Mutating a nanobody against serine acetyltransferase

The target was bacterial serine acetyltransferase: MSLKECFTLDIYSRTKNFPGFGFILKNLIFDPGYRVVVYYRLSIFFKRLQFLKLFFYLISKLIIIRLCRVPGVELRTQFDIGEDLKVYHPHDIVIGAGARVGKNVTIFNGVTLGARILKELDETQENLTRYPVVGDGVTIFSGAKIIGPVTVGNNSIVGANSVVNKSFPERSVIAGAPARLITIRKGGSQ

The starting nanobody, numbered sequentially along its chain, was: QVQLQESGGGLVQAGGSLKLSCTASGLTLKNFILGWFRQIARKKREFVASIRPNAPYTNYLDSVKGRFIISRDDAKNTLYLQMNSLKPEDTAVYYCAALSTITDDDSSGDKIYWGQGTQVTVSS

Computed backbone of the complex, before any changes:
Amino acid sequence: MSLKECFTLDIYSRTKNFPGFGFILKNLIFDPGYRVVVYYRLSIFFKRLQFLKLFFYLISKLIIIRLCRVPGVELRTQFDIGEDLKVYHPHDIVIGAGARVGKNVTIFNGVTLGARILKELDETQENLTRYPVVGDGVTIFSGAKIIGPVTVGNNSIVGANSVVNKSFPERSVIAGAPARLITIRKGGSQ
Amino acid sequence: QVQLQESGGGLVQAGGSLKLSCTASGLTLKNFILGWFRQIARKKREFVASIRPNAPYTNYLDSVKGRFIISRDDAKNTLYLQMNSLKPEDTAVYYCAALSTITDDDSSGDKIYWGQGTQVTVSS
Repeated sequence: MSLKECFTLDIYSRTKNFPGFGFILKNLIFDPGYRVVVYYRLSIFFKRLQFLKLFFYLISKLIIIRLCRVPGVELRTQFDIGEDLKVYHPHDIVIGAGARVGKNVTIFNGVTLGARILKELDETQENLTRYPVVGDGVTIFSGAKIIGPVTVGNNSIVGANSVVNKSFPERSVIAGAPARLITIRKGGSQ
Repeated sequence: QVQLQESGGGLVQAGGSLKLSCTASGLTLKNFILGWFRQIARKKREFVASIRPNAPYTNYLDSVKGRFIISRDDAKNTLYLQMNSLKPEDTAVYYCAALSTITDDDSSGDKIYWGQGTQVTVSS
């Protein structure tokens, strides 16, 4: 991921052309969801720089601290989040260490992608299996909790304040606590 | 009756390779998270590797990363672990596991099916 990509990976869907400096600056100023995703991308970029490793590692840590303290957004996953991540109302969001997030995912405020205790398994931090996988094109509405070793299939919708503790196939509409399948969406515009 | 059966264990010299297999009966593994765990004598069972349905999402214990390769063949209802560059520290009983999530009619926790184990011994 290049420095340019830190600003462009998550904004392509908003324009017909490559976004210019002015369009990027406008969104940095006026779109807090885009801004926190850019900070996340920058934190990874600086963490991966090879020369002066300690210096850039510390810059990466400062960016992470800024995200946690002011907007309350914790993007802690050890895996790359897919491109075109959309965050709306960037407050109280947690993406845990073992969570996997695909491309074109939309996340609202109050969303948690977290581990669940697995009674008979090794519960150490090294067992990242305890975390969810969210497929491409998934929309996760405000306050939803996706917890444990579950998969939300591509192009699914997770309703507000749902507690997802089991897996769902692609194109699922999911709601409730505990979450249940409401319907299967028909194939999309493709 | 659900049974998971490991095979492919044995004695091997350091630097050698083994391939473990785990075949299920009474259970279709297609939608399960599958994993390998090992128990070194007089220690707790530890995580080795896992693979989710609809690959390619795999996880490995740091000490085996790059040496062990987990894979699955859902058509054969079988889980594999290719173990390369084996070290004496890898000596253990290896267990396969299949994890299901909470079902619609069950409010209790996840259910895990375990195999009986296969011994792997790496001589120096």

Every structure and binding outcome here was computed, and none was measured.

When S to D at position 50 and R to M at position 52 were introduced in CDR2, the predicted complex was far weaker, with no reliable pose. The binder's S50 had hydrogen-bonded to target T129, and its R52 to the backbone of T129 and Y131. Methionine cannot donate such bonds, and aspartate may have put a charge in a sheltered spot, so either could have been responsible.

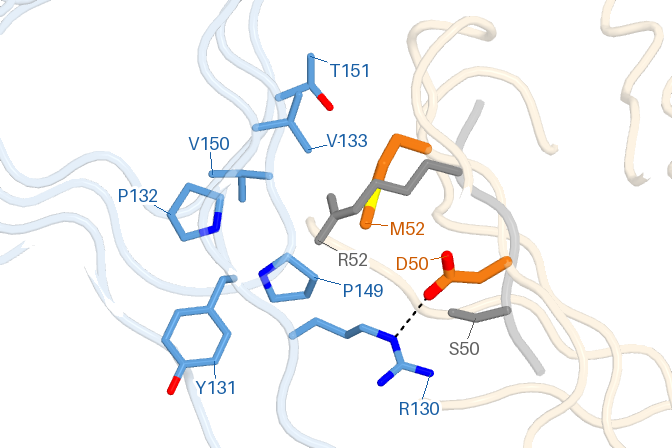
S50D and R52M near target Y131, V133 and P149, with old side chains gray, new ones orange and target residues blue. Only one of the repeated predictions is pictured each time, with dashes for its possible hydrogen bonds; the text follows the consensus of the predictions, so the two can differ.

With R to Y at position 52 and N to Y at position 54, predicted affinity rose, and this variant became the incumbent. Y52 kept the bond to the target's Y131 backbone and lay against V133, P149 and V150. N54 had made no lasting contact, whereas Y54 reached target T151, S167, F168 and P169. Both rings plausibly helped by covering nonpolar surface, although the binder's S50 lost its bond to T129.

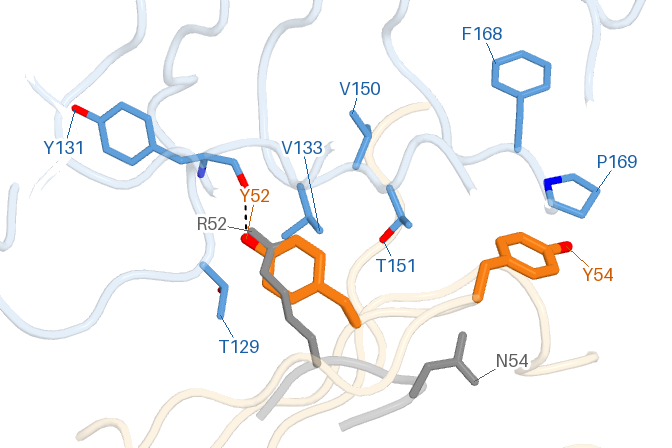
R52Y and N54Y with target Y131, V133, F168 and P169.

The model indicated that T to S at position 101, in CDR3, left the interface about as strong, so the incumbent stayed. Threonine had rested on target P149 and V150 and bonded to the N165 backbone, while serine only grazed R116 and N165. Those threonine contacts were apparently dispensable.

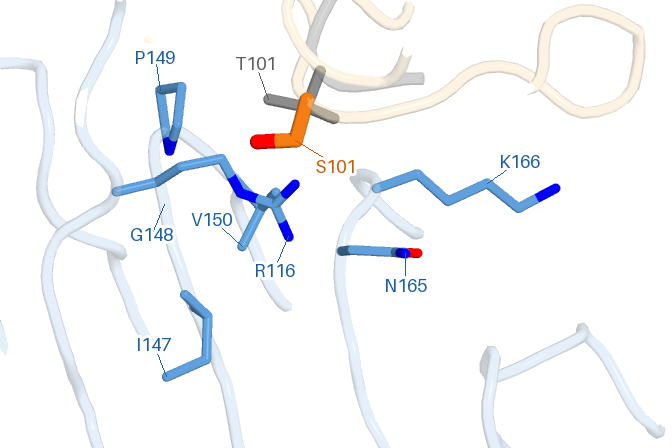
T101S with target P149, V150 and N165.

For Y to L at position 52 with Y to F at position 57, predicted binding deteriorated sharply, and no trustworthy pose emerged. Leucine lacked the ring and hydroxyl that Y52 had presented to the target. Phenylalanine preserved the ring that Y57 had laid on target R100 and V133, making position 52 the likelier, though unproven, cause.

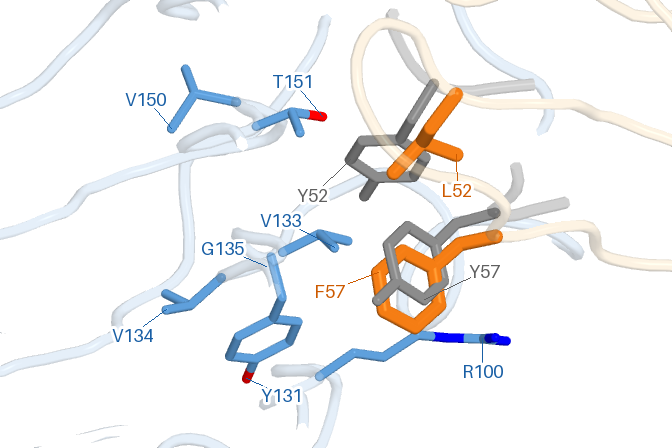
Y52L and Y57F with target R100, Y131 and V133.

Upon mutating Y to I at position 52 and I to W at position 112, the modelled complex formed far less readily, without a convincing pose. Isoleucine could not supply the side-chain bond to target Y131. In CDR3, tryptophan may also have crowded the target's helical E120 and L121, where I112 had fitted.

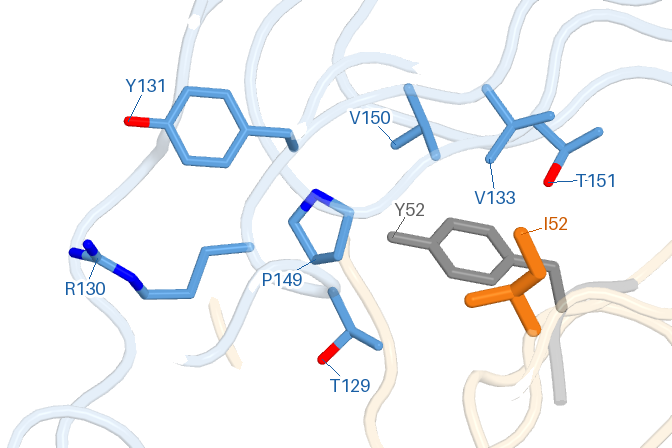
Y52I with target Y131, V133 and P149.

When S to P at position 107 was introduced in CDR3, the predicted complex was tighter, and the mutation was carried forward. Neither residue touched the target consistently, so proline may have acted by stiffening the loop. Elsewhere, the binder's S50 regained its bond to T129 and L61 met target E126, while T101 lost its contacts.

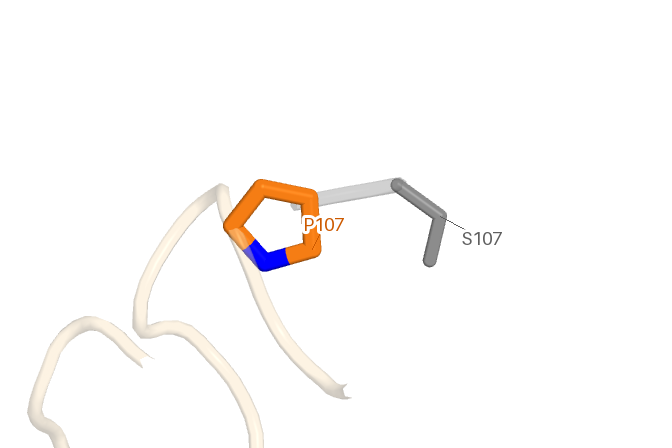
S107P, with the old binder laid onto the new pose and no target residue close enough to draw.

With Y to W at position 52, predicted affinity fell. Tyrosine had bonded to the backbone of target T129 and Y131 and nestled against T129, V133, P149 and V150. Tryptophan kept only V133, and the binder's S50 lost its bond to T129. The larger ring probably fitted this site poorly.

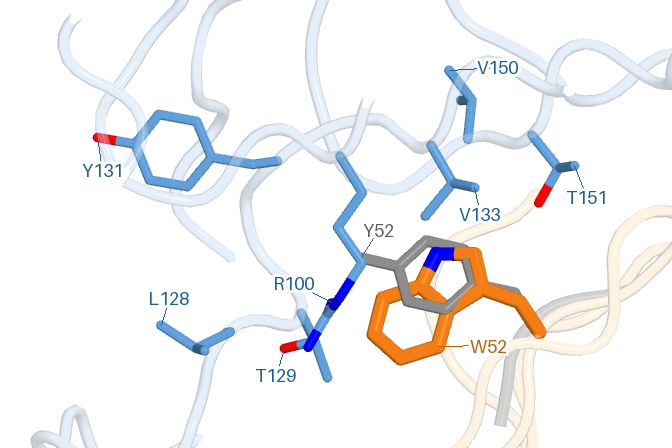
Y52W with target T129, Y131, V133 and V150.

Modelling Y to L at position 54 with G to W at position 109 gave a much weaker interface and no dependable pose. Leucine removed the ring that had covered target S167, F168 and P169. G109 had bonded to target R116 through its backbone, and tryptophan may have prevented that close approach. The effects could not be separated.

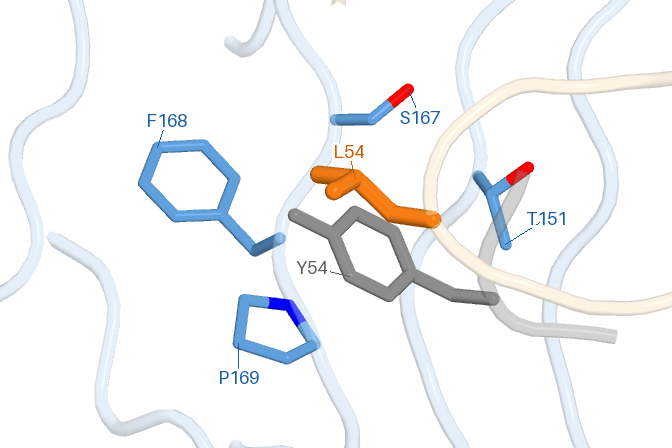
Y54L with target S167, F168 and P169.

For N to E at position 31 with Y to S at position 57, predicted binding improved, giving a new incumbent. In CDR1, N31 had only brushed target S167, whereas E31 formed a salt bridge with K166. S57 still touched target R100 and V133, so those contacts did not require a ring. The new charge pair was an appealing explanation, but neither mutation was tested alone.

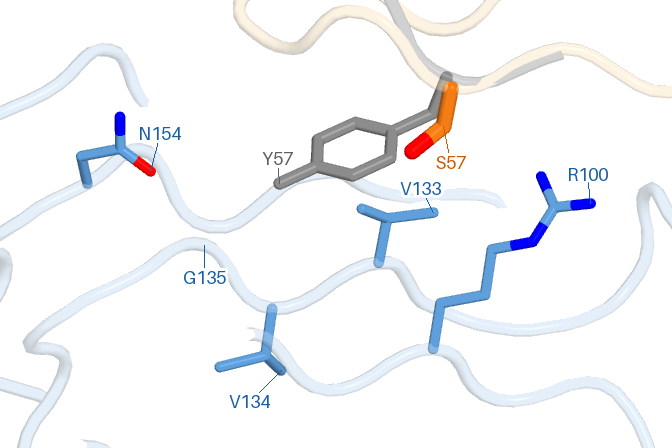
Y57S with target R100 and V133.

Upon mutating P to Q at position 53, the modelled complex formed less readily. Glutamine kept proline's backbone bond to target T151 and added side-chain bonds to T151 and S167. The contacts therefore did not explain the decline, which may have reflected a loss of rigidity in CDR2.

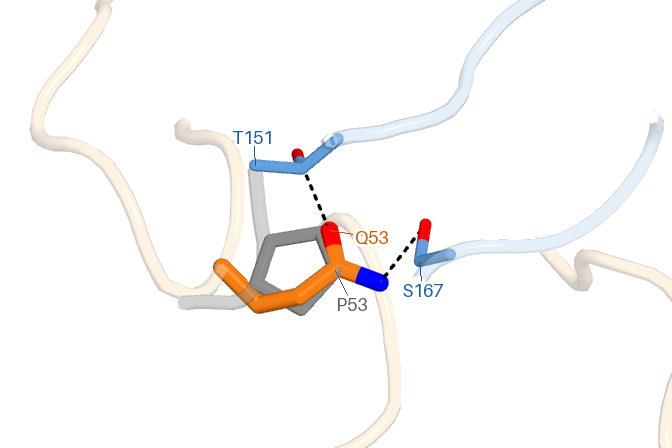
P53Q with target T151 and S167.

When N to Q at position 59 was introduced, the predicted complex was weaker. Asparagine had hydrogen-bonded to target R100 and T129. The longer glutamine instead leaned on R100 and bonded to the L128 backbone, while the binder's S50 and Y52 lost contact with T129. A single extra methylene seemed enough to upset this polar network.

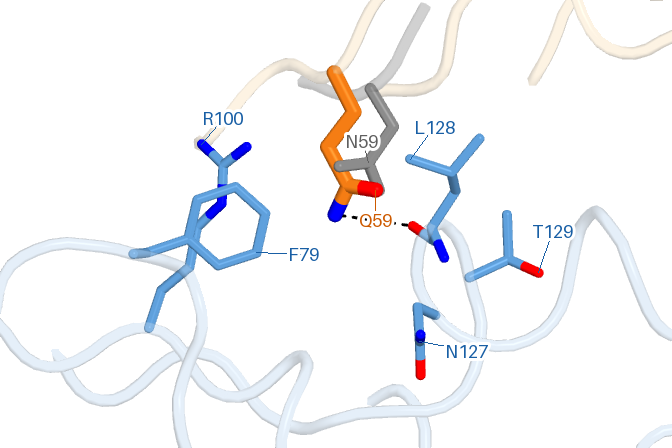
N59Q with target R100, L128 and T129.

With Y to E at position 52 and S to R at position 108, predicted affinity fell steeply, and no credible pose remained. Glutamate put a charge where tyrosine had covered the target's nonpolar V133, P149 and V150. S108 had bonded through its backbone to target R116, which an arginine might repel. Either mismatch could have sufficed.

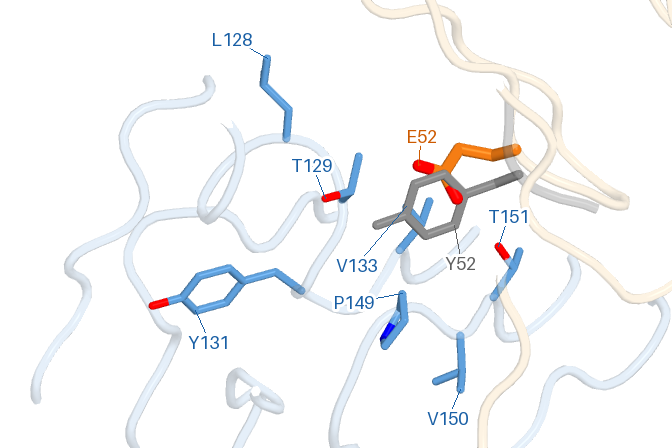
Y52E with target V133, P149 and V150.

According to the model, P to V at position 53 with S to D at position 100 weakened the interface. Valine retained the backbone bond to target T151 but gave up proline's rigidity. The binder's S100 had skimmed target R116, and D100 found no stable partner. New salt bridges from the binder's D104 to target K166 and R180 were evidently not enough to compensate.

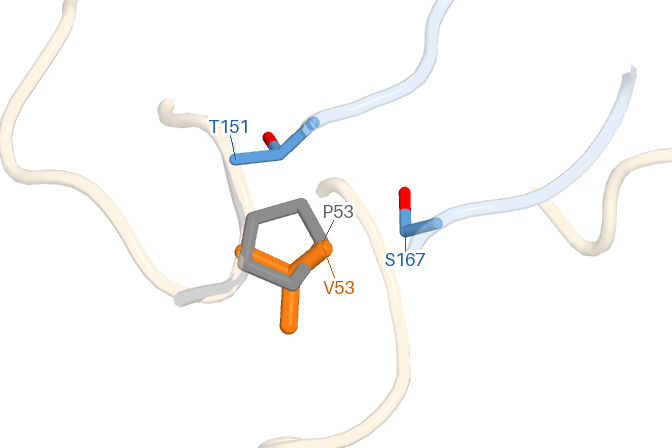
P53V with target T151 and S167.

For D to N at position 110, in CDR3, predicted binding deteriorated. Aspartate had formed a salt bridge with target R116, whereas asparagine only just reached R116 and L118. Because the two side chains are nearly the same shape, the missing charge was the likely cause.

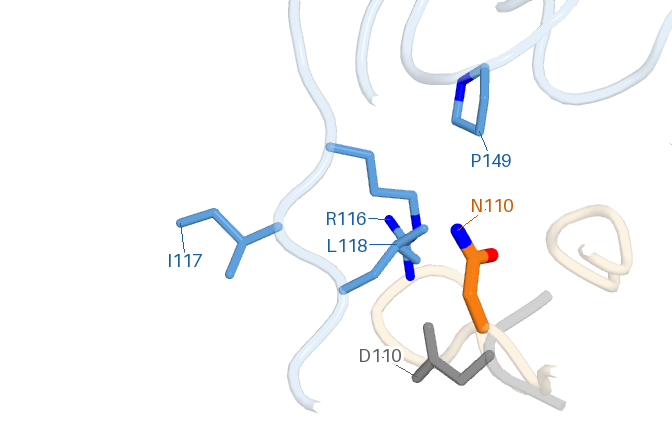
D110N with target R116 and L118.

Upon mutating Y to F at position 52 and L to P at position 99, the modelled complex formed far less readily. Phenylalanine stayed on target V133, P149 and V150 but, lacking a hydroxyl, lost the bond to Y131. The binder's S50 and N59 also lost their bonds to T129. In CDR3, position 99 moved from target L121 to L118, and proline may have distorted the loop, so the hydroxyl's share was uncertain.

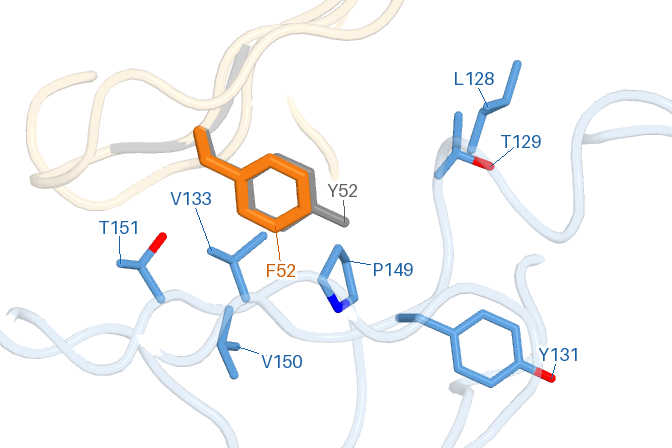
Y52F with target T129, Y131, V133 and P149.

When P to R at position 53 was introduced, the predicted complex was far weaker. Arginine lost the backbone bond to target T151 and scarcely touched that residue, while the binder's S50, Y52 and N59 all lost contacts with T129. This again suggested that proline held CDR2 in a useful shape.

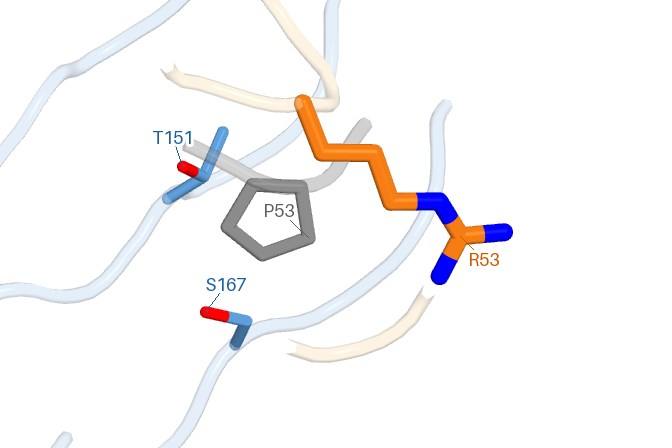
P53R with target T151 and S167.

The best design overall carried N31E, R52Y, N54Y, Y57S and S107P. It was predicted to bind far better than the starting nanobody, with moderate confidence in the modelled interface.

Its sequence was: QVQLQESGGGLVQAGGSLKLSCTASGLTLKEFILGWFRQIARKKREFVASIYPYAPSTNYLDSVKGRFIISRDDAKNTLYLQMNSLKPEDTAVYYCAALSTITDDDPSGDKIYWGQGTQVTVSS

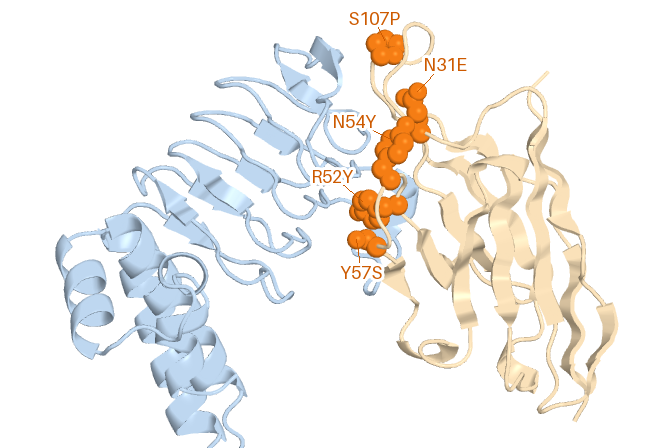
The final complex, with the target pale blue, the binder pale orange and side chains that differ from the start as orange spheres.

Against this largely loop-built site, the predictions favored a binder centered on CDR2. Tyrosine at position 52 both covered target V133, P149 and V150 and bonded to the Y131 backbone. Proline at 53 probably shaped the loop, and an aromatic ring at 54 suited target F168 and P169. Short polar side chains, S50 and N59, engaged target T129, while position 57 could be small.

Around that core, the predictions favored acidic residues facing the target's basic ones: D110 against R116 and, less certainly, E31 against K166. Proline suited position 107, and the backbone at 108 and 109 also held R116. The binder's F37 and L99 provided nonpolar cover for target L121.

The predictions argued against replacing Y52 or P53, lengthening N59 or neutralizing D110. Bulky residues at 108, 109 and 112, aspartate at 50 and proline at 99 were also suspect, though each was tried only alongside another mutation. Extra hydrogen bonds or salt bridges did not by themselves ensure better predicted binding.